Mutating a nanobody against Golgi phosphoprotein 3

The target was Golgi phosphoprotein 3 (GPP34) from Actinomycetes, possibly just one domain of it. The structures and binding outcomes described here are all predictions, with no measured affinities behind them.

Target sequence: MNEYSQRAVPLPGEVVLLLHKRNGSHHLNANPSVTTAAAEIGELALQHRVMAERTKWKRVKLHILDPRPSGVSWTDSLLEHLVTKSGPQGKPLELSSWLSRRTSAFKEHRRRLTGHGLLTRHEHKFLGFIPHDRHVPDNLVRDSLISELRQVLRVERPIDNRLALLIALVHASNLVHAFGFDRTERRMAKSIAKGEHLGGAVEAAIAEAGAAIAAGAAAAGAGGGGGGDGGGDGGGGG

Starting nanobody (VHH) sequence: QVQLQESGGGLVQAGGSLRLSCAASGNSLGNRVMGWYRQAPGKEREFVAAIGNRGYAAYADSVKGRFTISRDNAKNTVYLQMNSLKPEDTAVYYCASVSRQYWGQGTQVTVSS

Predicted starting complex, target first:
């Protein structure tokens, strides 16, 4: 078994882990729904099921390359939904519109991760009767993933197709500040998210998919800060 | 309307190479994602490779590193260079738009052991 085979968690699962703080609360400046939906598309691009391309008018088109079922339930359901939206002629989809409408992605993948033990649900009641559950991530796995990203951004570890997509998602969702990445690391993440500085280590279609997905996610509000409830944030400095 | 015509198929020994061509007529390919698909007897048609309008290519895992898709927009043509061919690559190869709105009639590739 090699180190990459131990990460049997798909991109949307990894993003869901990263969207939780160590204590199970959410990052204020990230939109979980849009970010997770973008990660779903990233996983399909990684599997060569879709191609995402930026157009000259800063729009992103999503093309279905291979709609055949894979045998993986969530992937097959997603592909079927995309095929339905493309219609019988297979028309390209507008990515930001898709991301804005794919509102259940975060909860679906959170449920999957909880079922696999990568998130632990803690029941809580605000004011004694209002349900307010927390999902605490497996912090060994979460922190290891953040460390891997930092090493790539510092050029201490080689980048690959998966990491290029994950960095693009982390950039587009404003998670780079939450992870304590310094200015040089954040600049590298932005460059990677534009499809720059990847050399031959990342397939050209994956580099473009990363740039397209970052652009579409941003357009759909993945890094939509300011909408959060700051009243309950005793740990804003942390 | 776009009409697609494949050529370049044939019989080749394992380890050999072939170059498939797909000529389009009627309209420009320049704003379309184009692809190659293949169908072996008794199997479903499967994705082989695609190339975007800006030249970005994607490949099925089974052909990665051996096949190269390219396009020449001036000639309105898409190519598939197939190297290190295996008997498992034996199939009818179809050029298509990724939307599947336009398909060629297919060209047979047979790889002998």
């Amino acid at each position: 078994m090699n180190e990459y085979s131990q990460r049997a968690v798909p991109l949307p699962g990894e993003v869901v882990l990263l969207l939780h703080k160590r204590n199970g609360s959410h990052h204020l400046n990230a939109n979980p729904s849009v970010t997770t939906a973008a990660a779903e598309i990233g996983e399909l691009a990684l599997q060569h099921r879709v191609m995402a391309e930026r157009t000259k008018w800063k729009r992103v088109k999503l093309h279905i390359l291979d709609p055949r079922p894979s045998g993986v339930s969530w992937t097959d359901s997603l592909l079927e939904h995309l095929v339905t939206k493309s219609g019988p002629q297979g028309k390209p989809l507008e990515l930001s519109s898709w991301l804005s409408r794919r509102t259940s992605a975060f909860k679906e993948h959170r449920r999957r991760l909880t079922g696999h033990g990568l998130l632990t649900r803690h029941e809580h009641k605000f004011l004694g009767f209002i349900p307010h559950d927390r999902h605490v991530p497996d912090n060994l796995v979460r922190d290891s993933l953040i460390s891997e990203l930092r090493q790539v951004l510092r050029v201490e570890r080689p980048i690959d197709n998966r990491l290029a997509l994950l960095i693009a998602l982390v950039h587009a969702s404003n998670l780079v500040h939450a992870f304590g990445f310094d200015r040089t690391e954040r600049r590298m993440a932005k460059s990677i998210a534009k499809g720059e500085h990847l050399g031959g280590a990342v397939e050209a279609a994956i580099a473009e998919a990363g740039a397209a997905i970052a652009a579409g996610a941003a357009a759909a509000g993945a890094g939509g800060g300011g909408g959060g409830d700051g009243g309950g944030d005793g740990g804003g400095g942390g | 309307q776009v009409q697609l015509q494949e050529s370049g198929g044939g019989l080749v020994q394992a380890g050999g190479s072939l170059r498939l061509s797909c000529a389009a007529s009627g309209n420009s390919l320049g704003n379309r994602v184009m692809g190659w698909y293949r169908q072996a007897p008794g199997k479903e048609r499967e994705f082989v490779a695609a190339i975007g309008n800006r030249g970005y290519a994607a490949y099925a895992d089974s052909v990665k590193g051996r096949f190269t898709i390219s396009r020449d927009n001036a000639k309105n043509t898409v190519y598939l260079q197939m190297n290190s061919l295996k008997p498992e690559d034996t199939a009818v190869y179809y050029c298509a738009s990724v939307s599947r709105q336009y398909w060629g009639q297919g060209t047979q590739v047979t790889v002998s052991s």

Residues are numbered sequentially along each chain, not by an antibody scheme. In the starting model, binder F47, A50 and V98 gathered around target L65, whose backbone formed a hydrogen bond with binder Y37. In CDR1, V33 rested on target M51 and H63. In CDR2, Y56 lay against target A204, A205 and E208, while the backbones of N53 and Y59 hydrogen-bonded to target E53 and H48, respectively. Salt bridges joined binder R54 to target E208 and binder K64 to target E203. Each mutant was made from, and compared with, the best design so far, called the parent.

1. R100K exchanged one positive side chain for another in CDR3, where the arginine had only grazed target I64, L65, D66 and P67. The mutation was predicted to be neutral, and the parent was kept. The lysine brushed target P67 and Q89, which suggests that neither side chain contributed much.

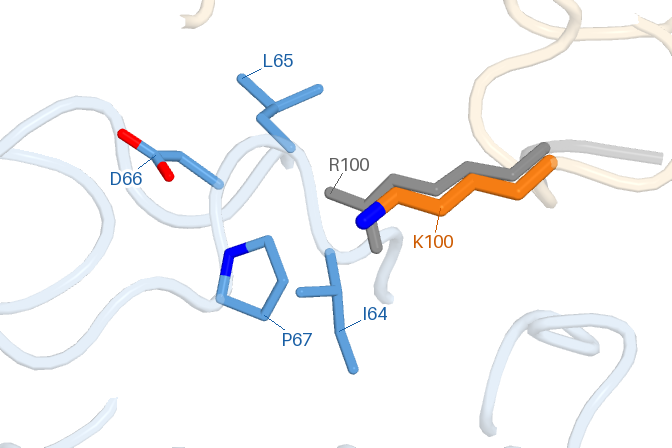
R100K is shown near target I64, L65, D66 and P67, with the old side chain in gray, the new one in orange and target residues in blue. Dashes in these pictures mark polar contacts in a single prediction; the text follows the consensus of the predictions, so the two can differ.

2. S99Y put a large aromatic ring in place of a CDR3 serine that lightly touched target loop residues Q89 and G90. Predicted binding was weaker, so the serine stayed. The tyrosine packed against target H63, G90 and P92, but fitting a ring beside this loop may have cost more than the added contact returned.

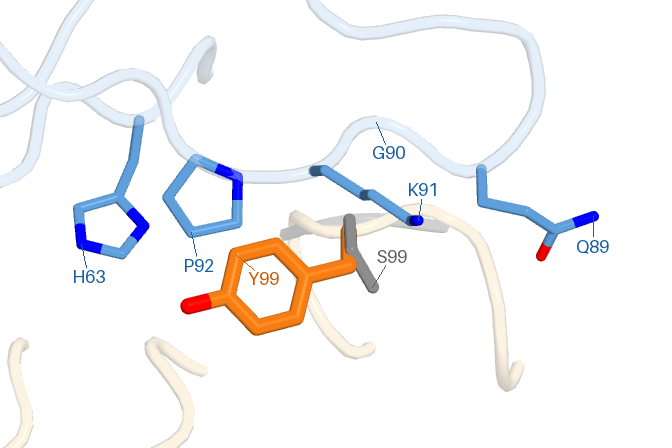
S99Y is shown with target H63, Q89, G90, K91 and P92.

3. A57F enlarged a CDR2 alanine that made glancing contact with A205 in a target helix. It was predicted to impair binding severely and was dropped. The mutant could not be placed reliably on the target, so its contacts were unknown. One possibility is that there was no room for a phenyl ring so near the helix.

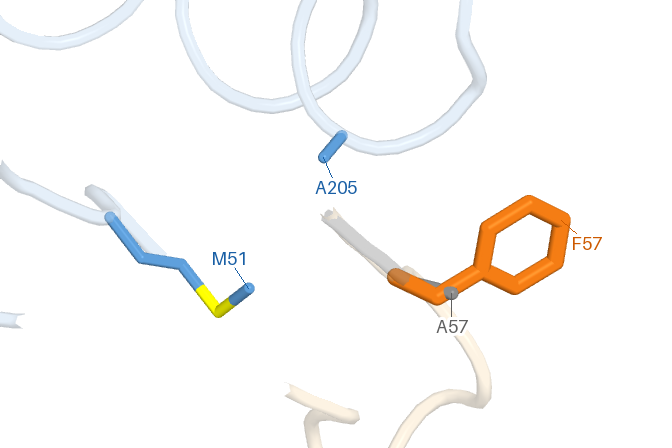
A57F is shown beside target M51 and A205.

4. V33S replaced the valine resting on target M51 and H63 with a smaller, polar residue. This was predicted to be strongly deleterious, and the valine was retained. No dependable binding pose emerged. Serine probably could not supply the nonpolar surface that valine offered to these strand residues.

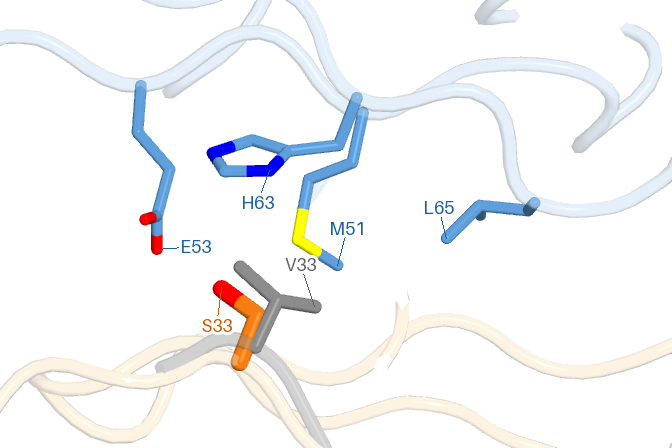
V33S is laid onto the parent's pose, with target M51, E53, H63 and L65.

5. A50M lengthened a CDR2 side chain that sat against target L65. Predicted binding was far weaker, and the parent stood. The mutant's position on the target was uncertain. Although methionine is hydrophobic like leucine, the space beside target L65 may have admitted little more than a methyl group.

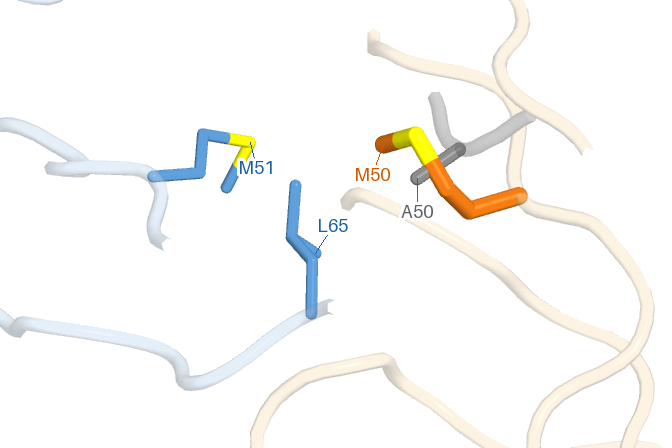
A50M is shown next to target M51 and L65.

6. A58R introduced a long, positive side chain where a CDR2 alanine had skimmed target H48, M51, L65 and A205. The mutation was predicted to impair binding and was not kept. Yet the arginine hydrogen-bonded to target H48 and the backbone of A45 and L46, packed against H48, M51, A205 and I206, and formed a salt bridge with E203. These contacts did not explain the result; burying so large a charged group may have carried an offsetting cost.

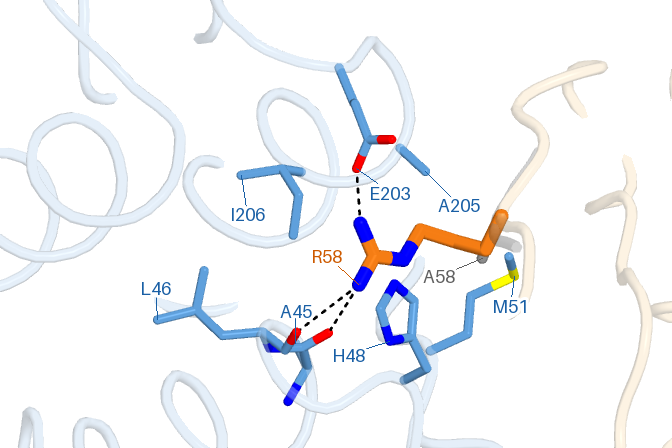
A58R is shown among target A45, L46, H48, M51, E203, A205 and I206.

7. N53D turned an amide into a carboxylate at the CDR2 position whose backbone hydrogen-bonded to target E53. Binding was predicted to be much weaker, leaving the parent unchanged. The backbone bond was gone, and the aspartate lay close to the negative charge of target E53. Since the side chain's shape hardly changed, repulsion was the likely cause.

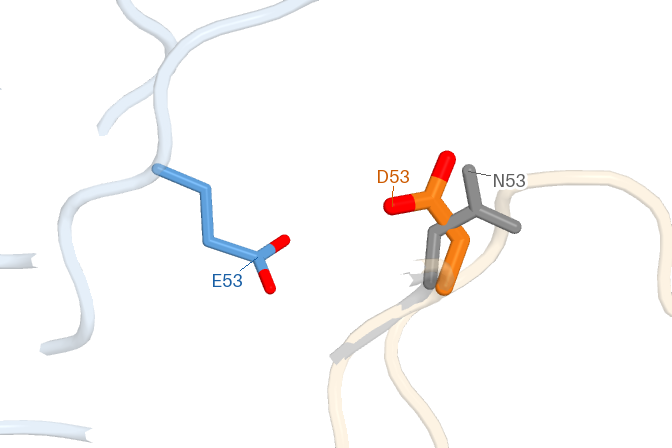
Binder mutation N53D is shown with target E53.

8. Y59I swapped an aromatic side chain for a branched aliphatic one, at a residue that bonded to target H48 through its backbone. It was predicted to improve binding, and this mutant became the parent. The isoleucine kept the same backbone hydrogen bond, so direct contacts did not account for the gain. An effect on the nanobody's own local structure was possible.

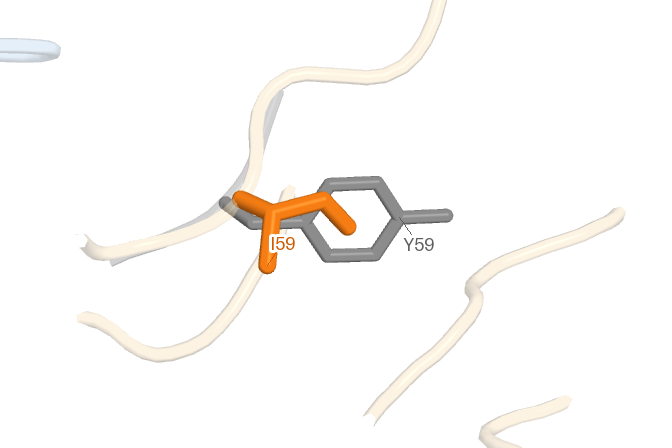
Y59I is shown with no target residue close enough to be drawn.

9. V33L, made on the Y59I parent, added a carbon to the side chain lying on target M51 and H63. The mutation was predicted to be highly deleterious and was discarded. Leucine still met both residues, but packing was lost between binder A50 and target L65, binder Y56 and target A205, and binder Q101 and target Q89. The extra bulk seems to have shifted the nanobody away from its other partners.

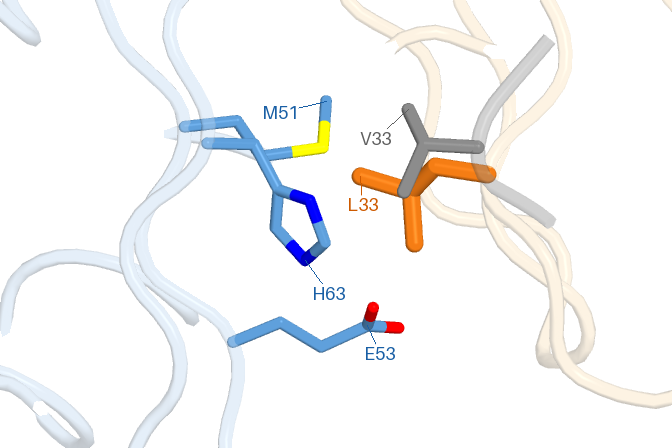
V33L is shown against target M51, E53 and H63.

10. A58D placed a short, acidic side chain where alanine had only light contact with target H48, M51, L65 and A205. Predicted binding was stronger, making A58D+Y59I the parent. The aspartate hydrogen-bonded to target H48 and packed against H48 and L65. Binder D61 gained a hydrogen bond to target H48 as the backbone of binder I59 lost its own, and binder S99 now bonded to target H63 and leaned on P92. A compact hydrogen-bond acceptor probably suited the histidine better than the long arginine had.

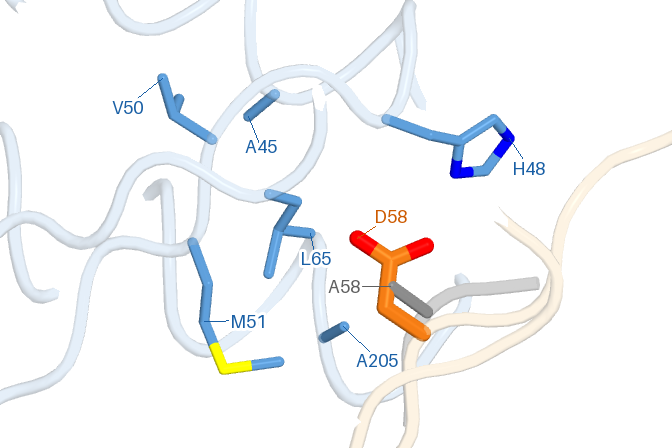
A58D is shown among target A45, H48, V50, M51, L65 and A205.

11. R54G removed a binder side chain that formed a salt bridge with target E208 but also lay near the target's own positive R54; its backbone bonded to target E53. The change was predicted to be deleterious, and the arginine stayed. Glycine preserved only the backbone bond. Binder Y37 also lost its packing with target L65, and binder S99 its hydrogen bonds to target H63 and G90. The salt bridge apparently outweighed the repulsion, though glycine may also have loosened the loop.

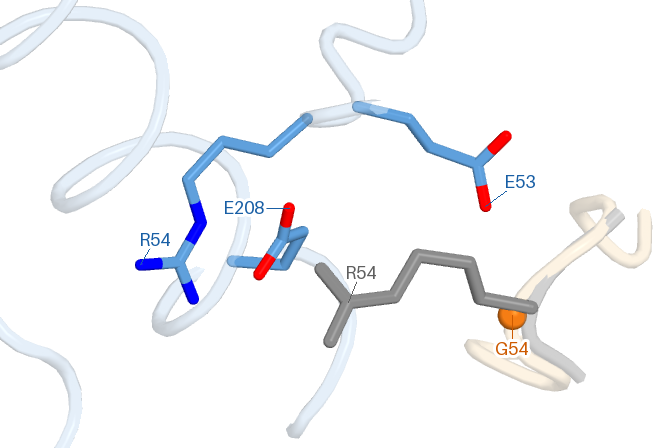
Binder mutation R54G is shown with target E53, R54 and E208.

12. V33M set a longer, flexible side chain in place of the valine contacting target M51 and H63. It was predicted to impair binding and was not carried forward. Methionine reached target E53 as well, and CDR3 gained contacts with target I64, Q89 and G90. However, binder Y37 and A50 no longer packed against target L65, and binder N53 lost its backbone bond to target E53. Methionine's flexibility may have made it less disruptive than leucine, while valine still fitted best.

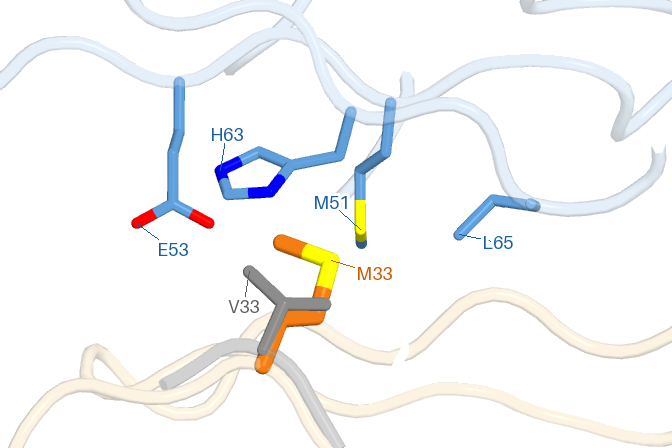
V33M is shown with target M51, E53, H63 and L65.

13. S99I substituted a branched, nonpolar residue for the serine, which in this parent hydrogen-bonded to target H63 and the G90 backbone and rested on P92. Predicted binding was far weaker, so the parent remained. Isoleucine packed against target G90 and P92 but made neither bond, and binder R100 lost its backbone pairing with target Q89 and G90. Both the missing hydroxyl and the added bulk probably mattered.

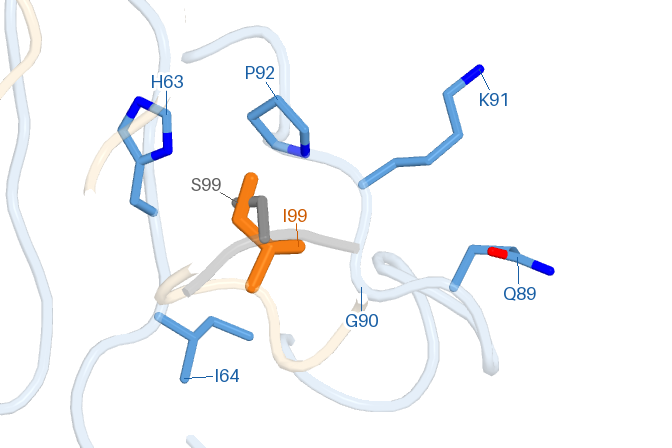
S99I is shown with target H63, I64 and the loop from Q89 to P92.

14. N53T brought in a neutral, branched side chain for an asparagine that by now hydrogen-bonded to target E53 through both backbone and side chain. The mutation was predicted to be beneficial, and N53T+A58D+Y59I became the parent. Threonine kept these bonds and also packed against the glutamate. It likely offered a closer fit without the repulsion that aspartate had brought.

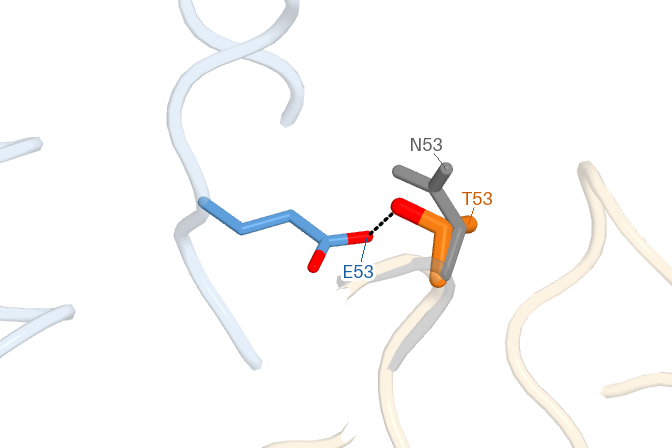
Binder mutation N53T is shown with target E53.

15. S99F put a phenyl ring in place of the serine hydroxyl, at a residue that bonded to target H63 and G90 and lay on P92. This was predicted to impair binding greatly, and the serine was kept. Phenylalanine packed against target K91 and P92 without those bonds, while packing disappeared between binder T53 and target E53 and between binder Y56 and target A205. As with tyrosine and isoleucine, the site appeared too tight for a larger residue.

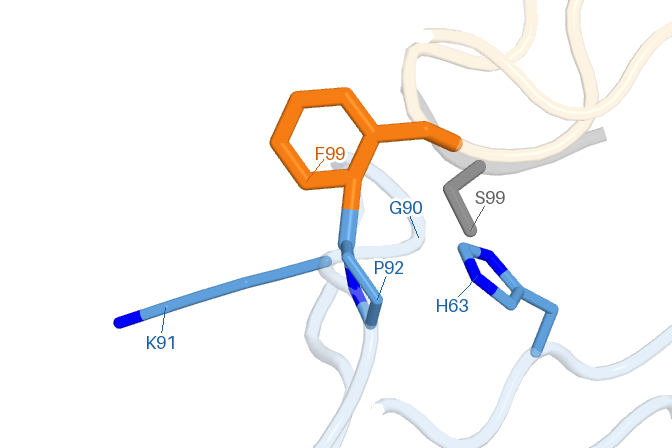
S99F is shown beside target H63, G90, K91 and P92.

16. D58G removed the side chain that hydrogen-bonded to target H48 and packed against H48 and L65. Predicted binding was weaker, and the aspartate stayed. Glycine merely grazed target M51, E203 and A205. New backbone bonds linked binder A57 to target A205 and binder I59 to target H48 and E203. Meanwhile, binder D61 lost its bond to target H48, and binder Y56 and K64 lost packing with target A205 and E203, respectively. The backbone bonds presumably could not replace the arrangement around the aspartate.

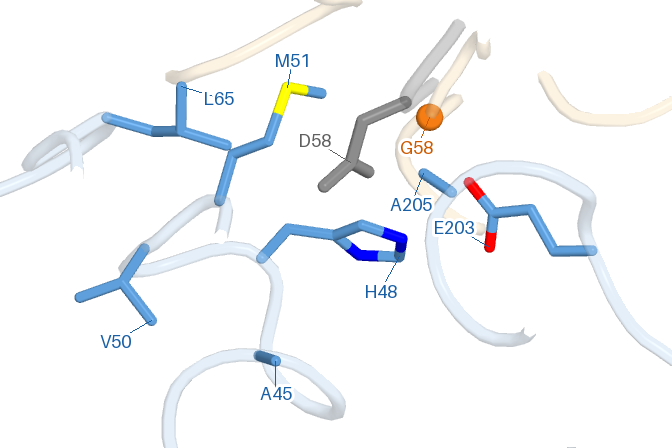
D58G is shown among target A45, H48, V50, M51, L65, E203 and A205.

The best design overall was N53T+A58D+Y59I. It was predicted to bind far more strongly than the starting nanobody, and its interface was modelled with confidence.

Final sequence: QVQLQESGGGLVQAGGSLRLSCAASGNSLGNRVMGWYRQAPGKEREFVAAIGTRGYADIADSVKGRFTISRDNAKNTVYLQMNSLKPEDTAVYYCASVSRQYWGQGTQVTVSS

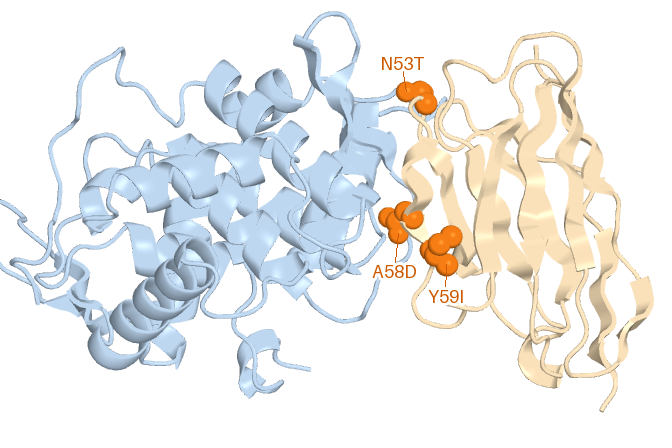
The whole final complex is shown with the target in pale blue, the binder in pale orange and the side chains of N53T+A58D+Y59I as orange spheres.

For this target, the predictions favored a closely fitted nonpolar center, with binder V33 on target M51 and H63, and binder F47, A50 and V98 around target L65, whose backbone bonded to binder Y37. Valine did better at position 33 than the smaller and larger replacements tried. Alongside, binder Y56 covered the target helix at A204, A205 and E208, and the positive binder residues R54 and K64 paired with target E208 and E203.

Around that center, the predictions favored short polar side chains: a neutral threonine at binder position 53 facing target E53, an aspartate at 58 sharing target H48 with binder D61, and a serine at 99 bridging target H63 and G90. Isoleucine was preferred to tyrosine at 59 for unclear reasons, and position 100 accepted arginine or lysine.

The binder changes they disfavored were added bulk at 33, 50, 57 or 99, serine at 33, a negative charge at 53, arginine at 58, and glycine at 54 or 58. Larger side chains often gained local contacts and still weakened predicted binding, so a mutation is best judged by its effect on the whole interface.